Mutating a nanobody against an AsnC family regulator

The target is an AsnC family transcriptional regulator from Nitrosotalea, possibly a single domain of it: MLQTSQLDRNVETTCVMINCESGSEGRIIDKIREIQGVKECVRTTGPYDILAIIESNTVELLKEIIENKIRKIQSVNATTTLVIATKF

The binder starts as this nanobody, with both chains numbered sequentially: EVQLVESGGGLVQPGGSLRLSCAASGGTISTGFIGWFRQAPGKEREFVAAIHLKYRVTAYADSVKGRFTISADNSKNTAYLQMNSLKPEDTAVYYCAKSSDGEFRDWGQGTLVTVSS

A model of the two together, with the target as the first chain:
């Protein structure tokens, strides 16, 4: 455990890349914006359809948002998370 | 509205490296995403990498993960794409883009990267 700084807040932030059924992007973005912890999302093209910024107190809570909220939205096909930002 | 200009493209051998720059003008880039996209001949434009300018988190396409690194210097109003271990399939015109209102709206005119023996 590396939580030793008196000035630190435990904030974990990551970008989630989302694939969805063609034509469902707008509805899915609207649903994602309603999820607590989602800071922003943007529509994109290519291997992914949507990028979303999510933030929570722990990596485990970030995983819960992805697995239990985002992935449960109808027509979401896959999610990928590459990098989790950690404050020092 | 932000104006974007890419630079740094060129011809490179497989395994080589290039660094692309995306200089922004007409406004300060301090929030939203800057993204890099590419379009190979006969293919659709595809996402390569993005960085969120406020939260400083990054995202990468699987095909470039571990080889490419996106960064941004807010004081210079510039984003970068460091491309290492380049492969022939990385050959494309590379575009940078800035997001606003949930979409990538401001686009550069592109810089050509050719990876060839």
């Amino acid at each position: 455990m590396l939580q030793t700084s008196q000035l630190d807040r435990n904030v974990e932030t990551t970008c989630v890349m989302i694939n969805c059924e063609s034509g469902s992007e707008g509805r899915i973005i609207d649903k994602i914006r309603e999820i607590q912890g989602v800071k922003e999302c943007v529509r994109t093209t290519g291997p992914y359809d949507i990028l979303a910024i999510i933030e929570s107190n722990t990596v485990e809570l970030l995983k819960e948002i992805i697995e239990n909220k985002i992935r449960k939205i109808q027509s979401v096909n896959a999610t990928t998370t590459l990098v989790i930002a950690t404050k020092f | 509205e932000v104006q974007l200009v890419e630079s740094g493209g060129g011809l490179v051998q497989p395994g080589g490296s290039l660094r692309l720059s995306c200089a922004a003008s007409g406004g300060t880039i301090s929030t939203g995403f800057i993204g890099w996209f590419r379009q190979a001949p006969g293919k659709e434009r595809e996402f390569v990498a993005a960085i969120h300018l406020k939260y400083r988190v990054t995202a990468y396409a699987d095909s470039v993960k571990g080889r490419f690194t996106i960064s941004a210097d807010n004081s210079k109003n510039t984003a970068y794409l460091q491309m290492n271990s380049l492969k022939p399939e990385d050959t494309a015109v590379y575009y940078c883009a800035k997001s606003s209102d949930g979409e990538f709206r401001d686009w550069g005119q592109g810089t050509l990267v050719t990876v060839s023996s």

Every structure and every effect on binding described here is a computed prediction rather than a measurement.

1. Binder S100, in CDR3, has no steady contact with the target. If we make S100->G, do we lose affinity? No, predicted affinity is about the same. Glycine makes no steady contact either, so this side chain seems to matter little. The starting design remains our template, the best so far, on which each round builds.

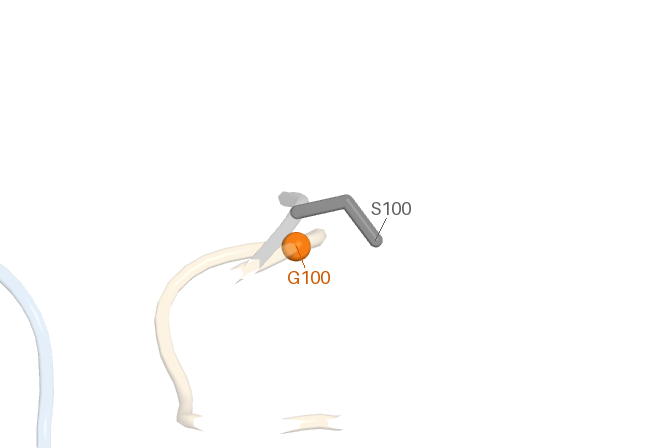
S100->G, with no target residue near enough to draw; close-ups show old side chains in gray, new ones in orange and target residues in blue. Each close-up shows one of several predicted models, with close polar atoms joined by dashes; the text counts only contacts that most of the models share.

2. Binder A50, in CDR2, grazes target L51. What does A50->L do to complex formation? It is predicted to be strongly disfavoured. No reliable binding pose emerges, probably because leucine needs more room than this spot offers. We keep alanine.

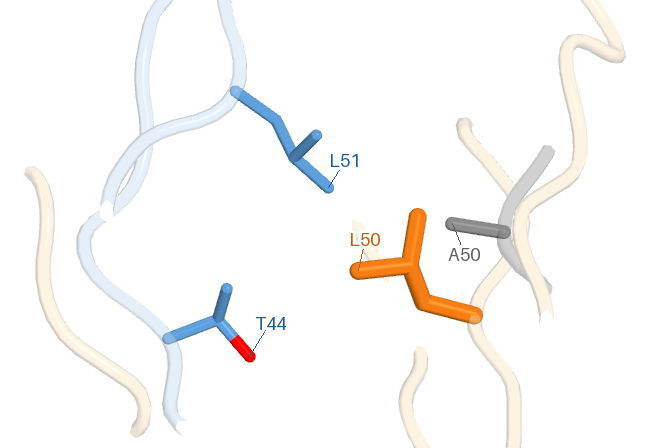
A50->L beside target T44 and L51.

3. Near A50, binder H52 hydrogen-bonds to target E40 and packs against E40 and I53. Is A50->S + H52->Y an improvement over the template? No, it is a predicted step backward. Serine still brushes target L51 and tyrosine keeps the packing, but the hydrogen bond is gone. That loss may be the cost, though serine could share the blame. Neither mutation is kept.

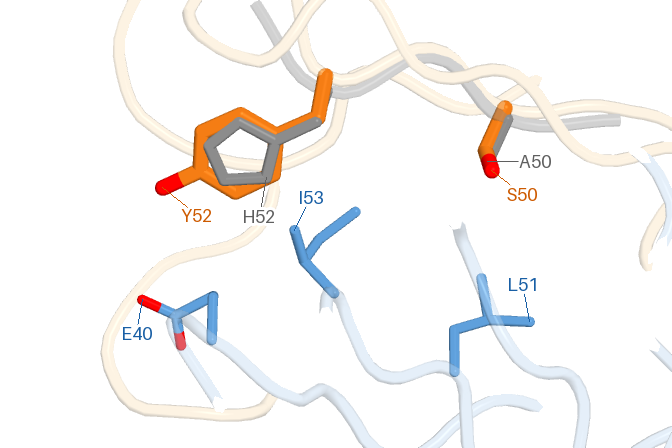
A50->S + H52->Y with target E40, L51 and I53.

4. Binder A59, in CDR2, rests on target M17, and F104, in CDR3, on target V42 and T44. If we make A59->S + F104->H, do we lose affinity? Yes, predicted affinity falls sharply, and we discard the pair. The variant has no dependable pose. Both mutations put polar groups against largely nonpolar surface, a plausible penalty that we cannot assign to either alone.

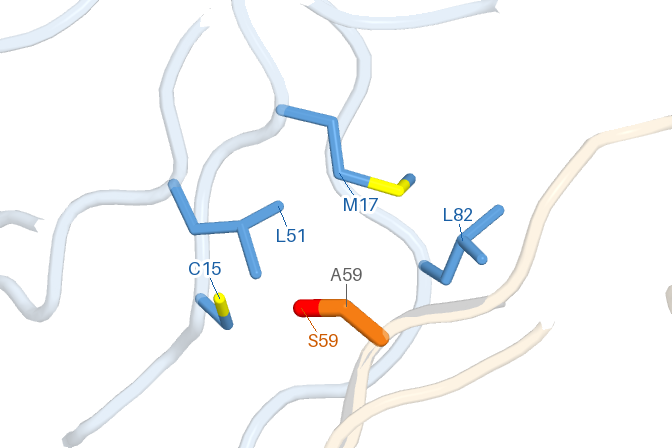
A59->S, overlaid on the earlier pose, with target C15, M17, L51 and L82.

5. Binder H52 bonds to target E40, while T58, also in CDR2, only skims target C15. How does H52->Q + T58->L affect complex formation? It is predicted to be essentially unaffected, so the template stands. Glutamine preserves the hydrogen bond, which fits the idea that the bond matters more than the ring. Leucine reaches target F88, but binder A59 loses target M17, perhaps offsetting the gain.

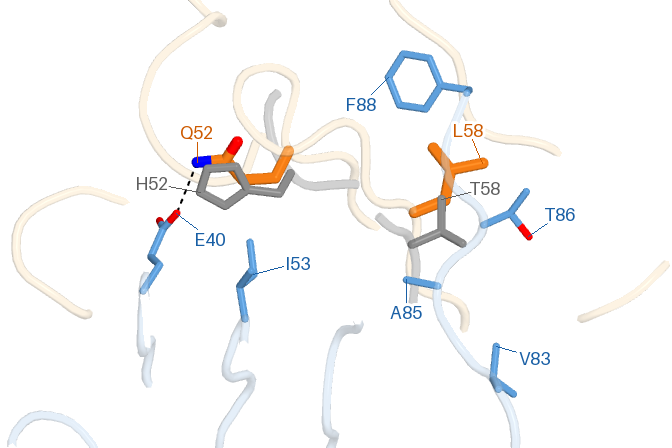
H52->Q + T58->L with target E40, I53, V83 and F88.

6. Next to T58, binder V57 lies on target T13, T14 and C15. Is V57->A + T58->V an improvement? Yes, a predicted improvement, and this becomes the template. Alanine retains target T14 and C15, while valine packs against target V83. Replacing threonine's hydroxyl with a methyl may suit that greasy neighbour, or the smaller residue 57 may let the loop settle.

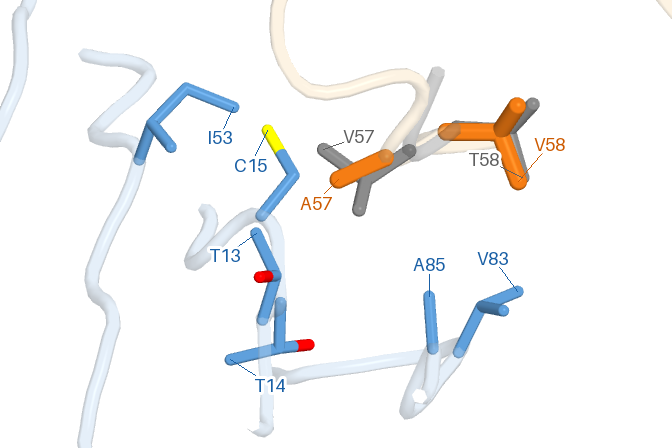
V57->A + T58->V with target T13, T14, C15 and V83.

7. Binder Y55, in CDR2, packs against target K39 and I53, and A57 against target T14 and C15. If we make Y55->L + A57->V, do we lose affinity? Yes, predicted affinity falls, and the template stays. Leucine keeps tyrosine's partners, but valine shifts to target I53, and binder F33, F47 and A59 lose target C15, Y48 and M17 respectively. The binder appears to sit less snugly overall.

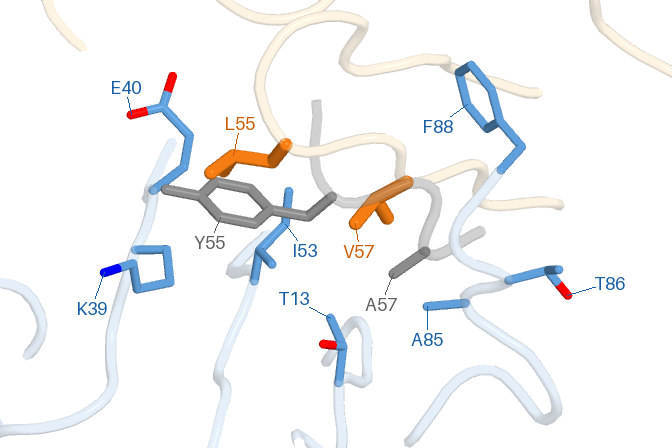
Y55->L + A57->V with target T13, K39, E40 and I53.

8. Binder G32, in CDR1, is just within reach of target E40, and A59 lies on target C15 and M17. What happens to complex formation with G32->D + A59->K? It is predicted to be heavily disfavoured, so we keep neither. Lysine hydrogen-bonds to the backbone of target C15, but brings a charge to a nonpolar patch. Aspartate sits near the like charge of target E40. Either could outweigh the new bond.

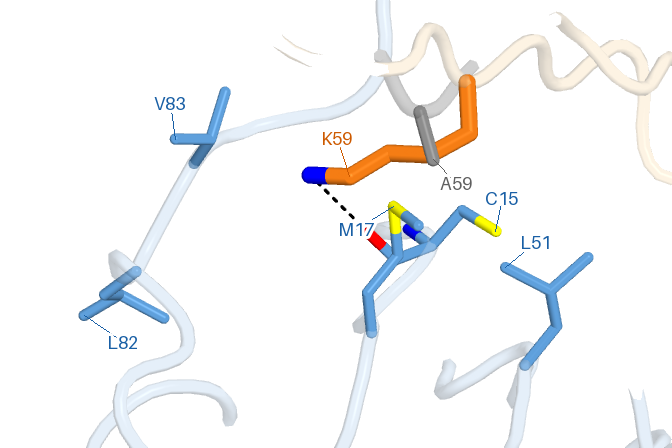
A59->K with target C15, M17, L51 and L82.

9. Binder F33, in CDR1, packs against target C15, E40, V42, L51 and I53, and A50 grazes L51. Is F33->Y + A50->L an improvement? No, it is a large predicted step backward, and is dropped. No credible pose is found. Since A50->L did this by itself in round 2, we learn little about tyrosine.

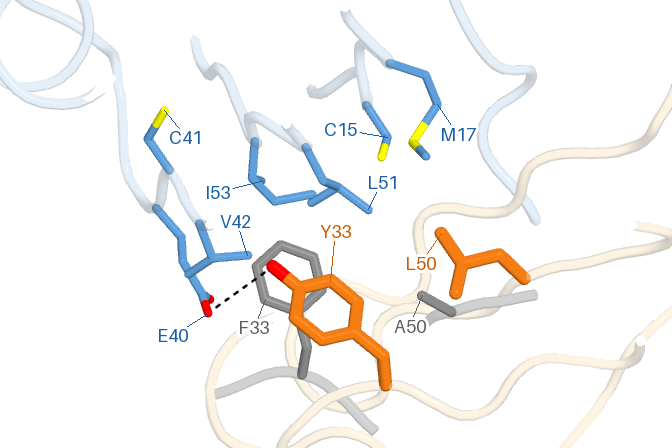
F33->Y + A50->L with target C15, E40, V42, L51 and I53.

10. Binder A59 sits on target C15 and M17. If we make A59->P, do we lose affinity? No, we are predicted to gain it, and proline joins the template. Its ring keeps both partners and adds target L51. It probably fills this hydrophobic patch without the polarity of serine or lysine, and may also stiffen the backbone.

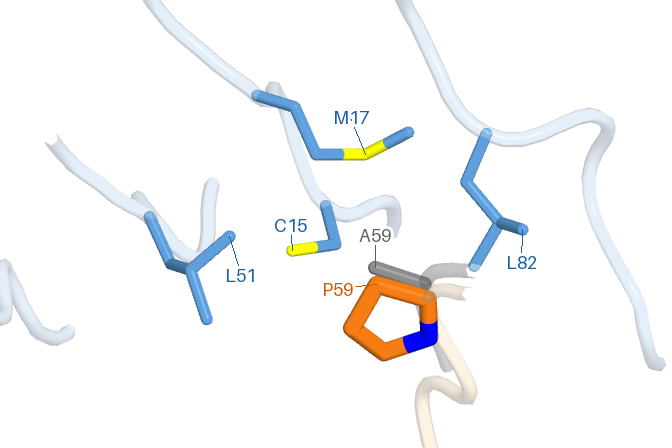
A59->P with target C15, M17, L51 and L82.

11. In CDR1, binder T31 skims target E40, and F33 now covers target V42, L51 and I53. What does T31->H + F33->L do to complex formation? It is predicted to be strongly disfavoured, and the template holds. Histidine finds no steady partner, leucine misses target L51, and binder Y55 loses target T13 and I53. Leucine may be too small to replace the ring, although it is not tested alone.

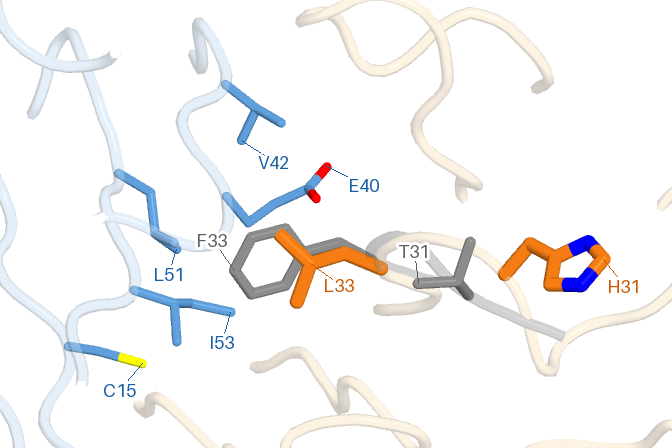
T31->H + F33->L with target E40, V42, L51 and I53.

12. Binder F33 and Y55 share target I53, with Y55 also touching target T13 and K39. Is F33->Y + Y55->A an improvement? No, predicted binding is far worse, and we keep both originals. There is no trustworthy pose to inspect. A hydroxyl among hydrophobic residues and the removal of a large ring are both plausible causes.

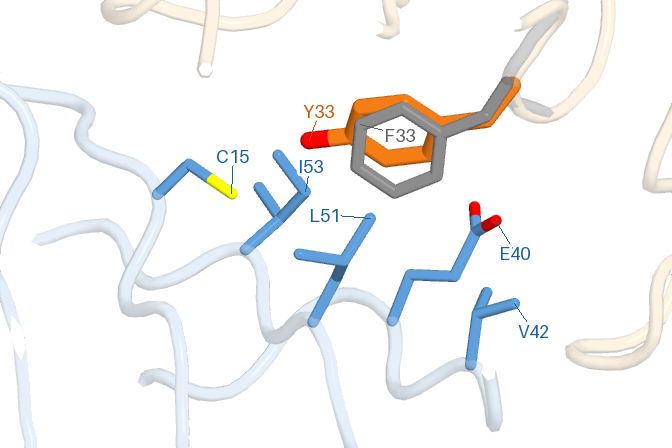
F33->Y, overlaid on the earlier pose, with target V42, L51 and I53.

13. Binder Y55 spans target T13, K39 and I53, while A57 lightly touches target C15, I53 and L82. If we make Y55->L + A57->F, do we lose affinity? Yes, predicted affinity drops steeply, so the template is unchanged. Phenylalanine spreads over target T13, T14, C15, I53 and I84, yet leucine holds only I53, binder H52 loses its bond to target E40, and binder P59 leaves target M17. New bulk may gain local contacts while dislodging better ones.

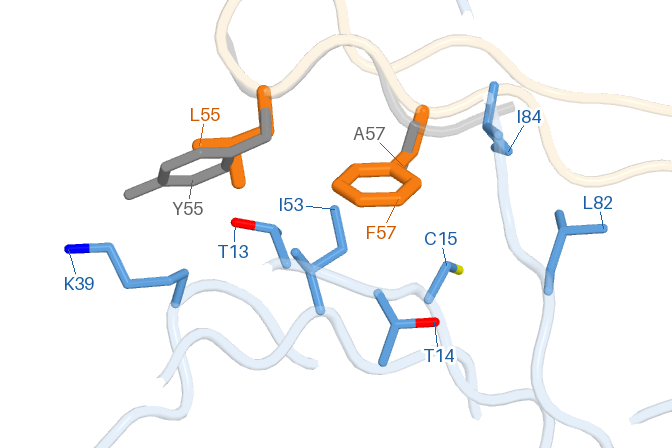
Y55->L + A57->F with target T13, T14, C15, K39, I53 and I84.

14. Binder G32 grazes target E40, and G102, in CDR3, forms a backbone-to-backbone hydrogen bond with target R43. How does complex formation respond to G32->Q + G102->T? It is predicted to be favoured, and both enter the template. Threonine keeps that bond and packs against target helix residues I29 and R33, while binder D101 gains a salt bridge to R33. Uncharged glutamine still only grazes E40, so threonine is the likelier contributor, though the pairing cannot prove it.

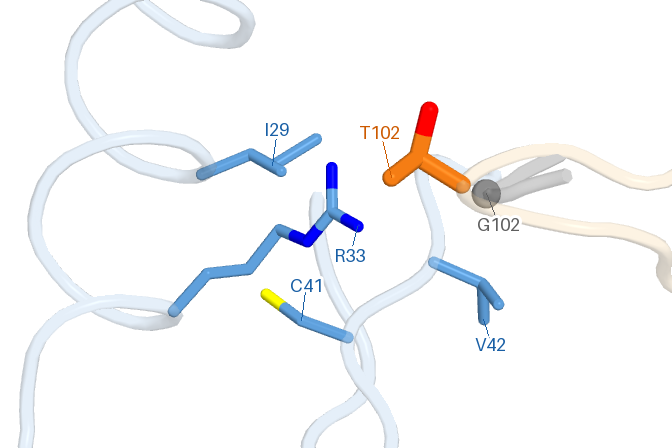
G102->T with target I29, R33, C41 and V42.

15. Binder Y55 now lies across target T13, K39, E40, I53 and E55. Is Y55->Q an improvement? No, it is a major predicted step backward, and tyrosine stays. Glutamine retains only target K39 and I53, and binder R45 loses its hydrogen bond with target T45. This lone mutation suggests that the broad aromatic ring helps seat the whole interface.

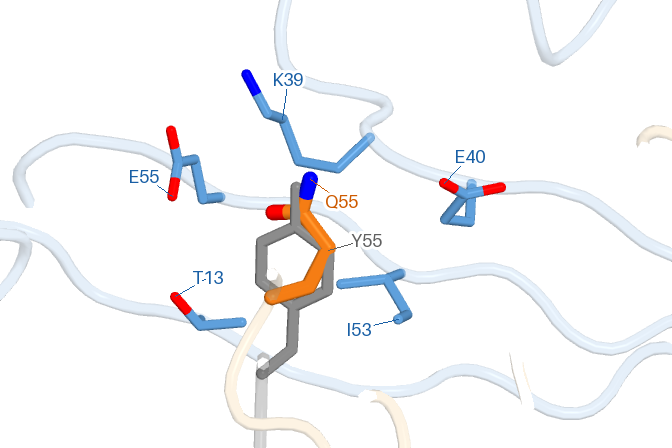
Y55->Q with target T13, K39, E40, I53 and E55.

16. Binder V58 now barely reaches target L82, and E103, in CDR3, brushes target V42 and R43. If we make V58->A + E103->L, do we lose affinity? No, predicted affinity is roughly kept, and so is the template. Alanine still skims L82 and leucine packs against R43. Both positions seem peripheral, unless their effects cancel.

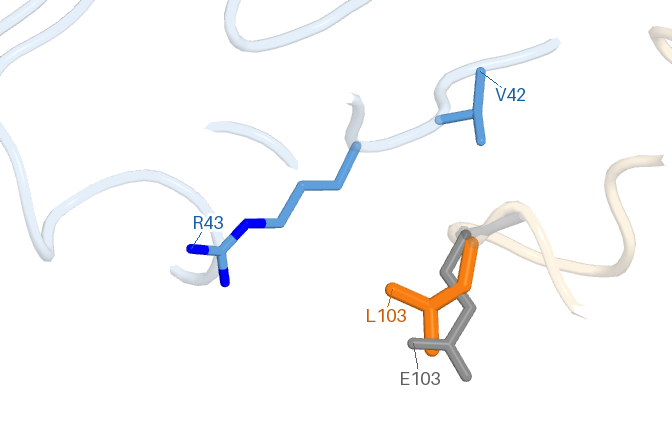
E103->L with target V42 and R43.

17. Binder F33 covers target V42, L51 and I53, and F104 packs against target T44 and L51. What does F33->I + F104->Y do to complex formation? It is predicted to be greatly disfavoured, and we set the pair aside. No convincing pose remains. Isoleucine may fill the space poorly, or tyrosine's hydroxyl may lack a partner.

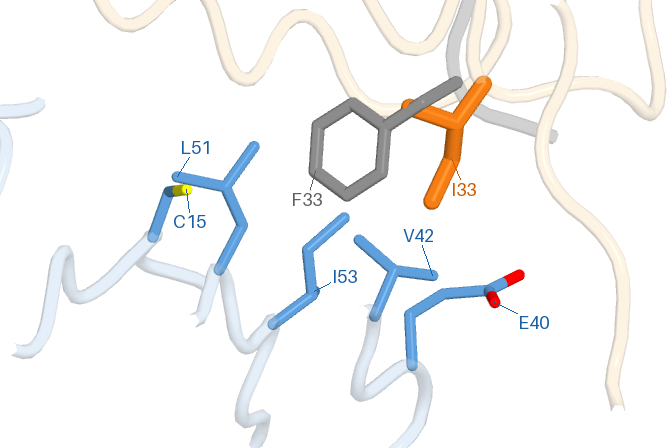
F33->I, overlaid on the earlier pose, with target V42, L51 and I53.

18. Binder F33 and Y55 together cover the target's strands from V42 and L51 across to K39 and E55. Is F33->A + Y55->H an improvement? No, predicted binding is much worse, and the template stays. The pose is uncertain, so contacts cannot explain the result, but shrinking both side chains presumably removes much of the packing.

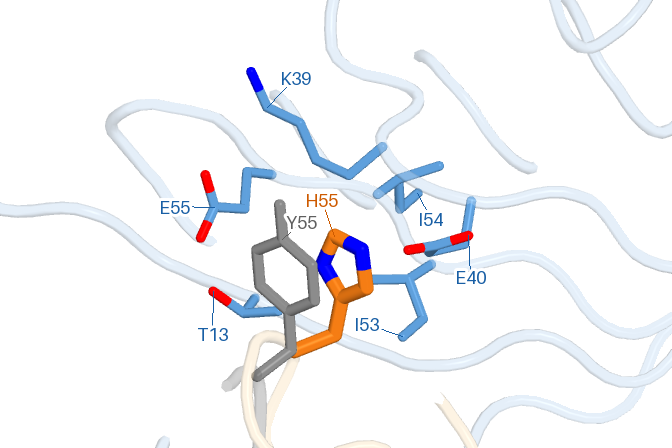
Y55->H, overlaid on the earlier pose, with target T13, K39, E40, I53 and E55.

The best design is the template from round 14, carrying G32->Q + V57->A + T58->V + A59->P + G102->T. It has a confidently modelled interface and is predicted to bind far better than the start: EVQLVESGGGLVQPGGSLRLSCAASGGTISTQFIGWFRQAPGKEREFVAAIHLKYRAVPYADSVKGRFTISADNSKNTAYLQMNSLKPEDTAVYYCAKSSDTEFRDWGQGTLVTVSS

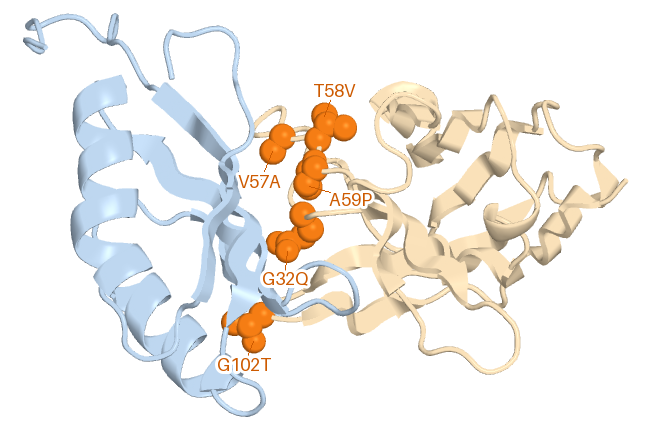
The whole final complex, with the target pale blue, the binder pale orange and the side chains that differ from the start as orange spheres.

So what does this target want? The predictions favour nonpolar cover for its strands: binder F33 over target V42, L51 and I53, F104 over target T44 and L51, and compact P59 over target C15, M17 and L51. Every replacement of binder F33 or F104 fares badly, though always alongside another mutation. Evidence is more direct for binder P59, and for the broad ring of Y55 near target K39 and I53.

Around this core, the predictions favour a hydrogen bond donor at binder 52, histidine or glutamine, for target E40. They also favour binder T102, which bonds to the backbone of target R43 and reaches the helix, with binder D101 pairing with target R33. Framework residues R45 and F47, never mutated, hydrogen-bond to target T45, and F47 also packs against target P47, Y48 and L51. Binder 58, 100 and 103 look more forgiving.

The predictions argue against bulk at binder 50 and against shrinking binder Y55. More tentatively, they argue against a large residue at binder 57, polar side chains at binder 59 and negative charge beside target E40.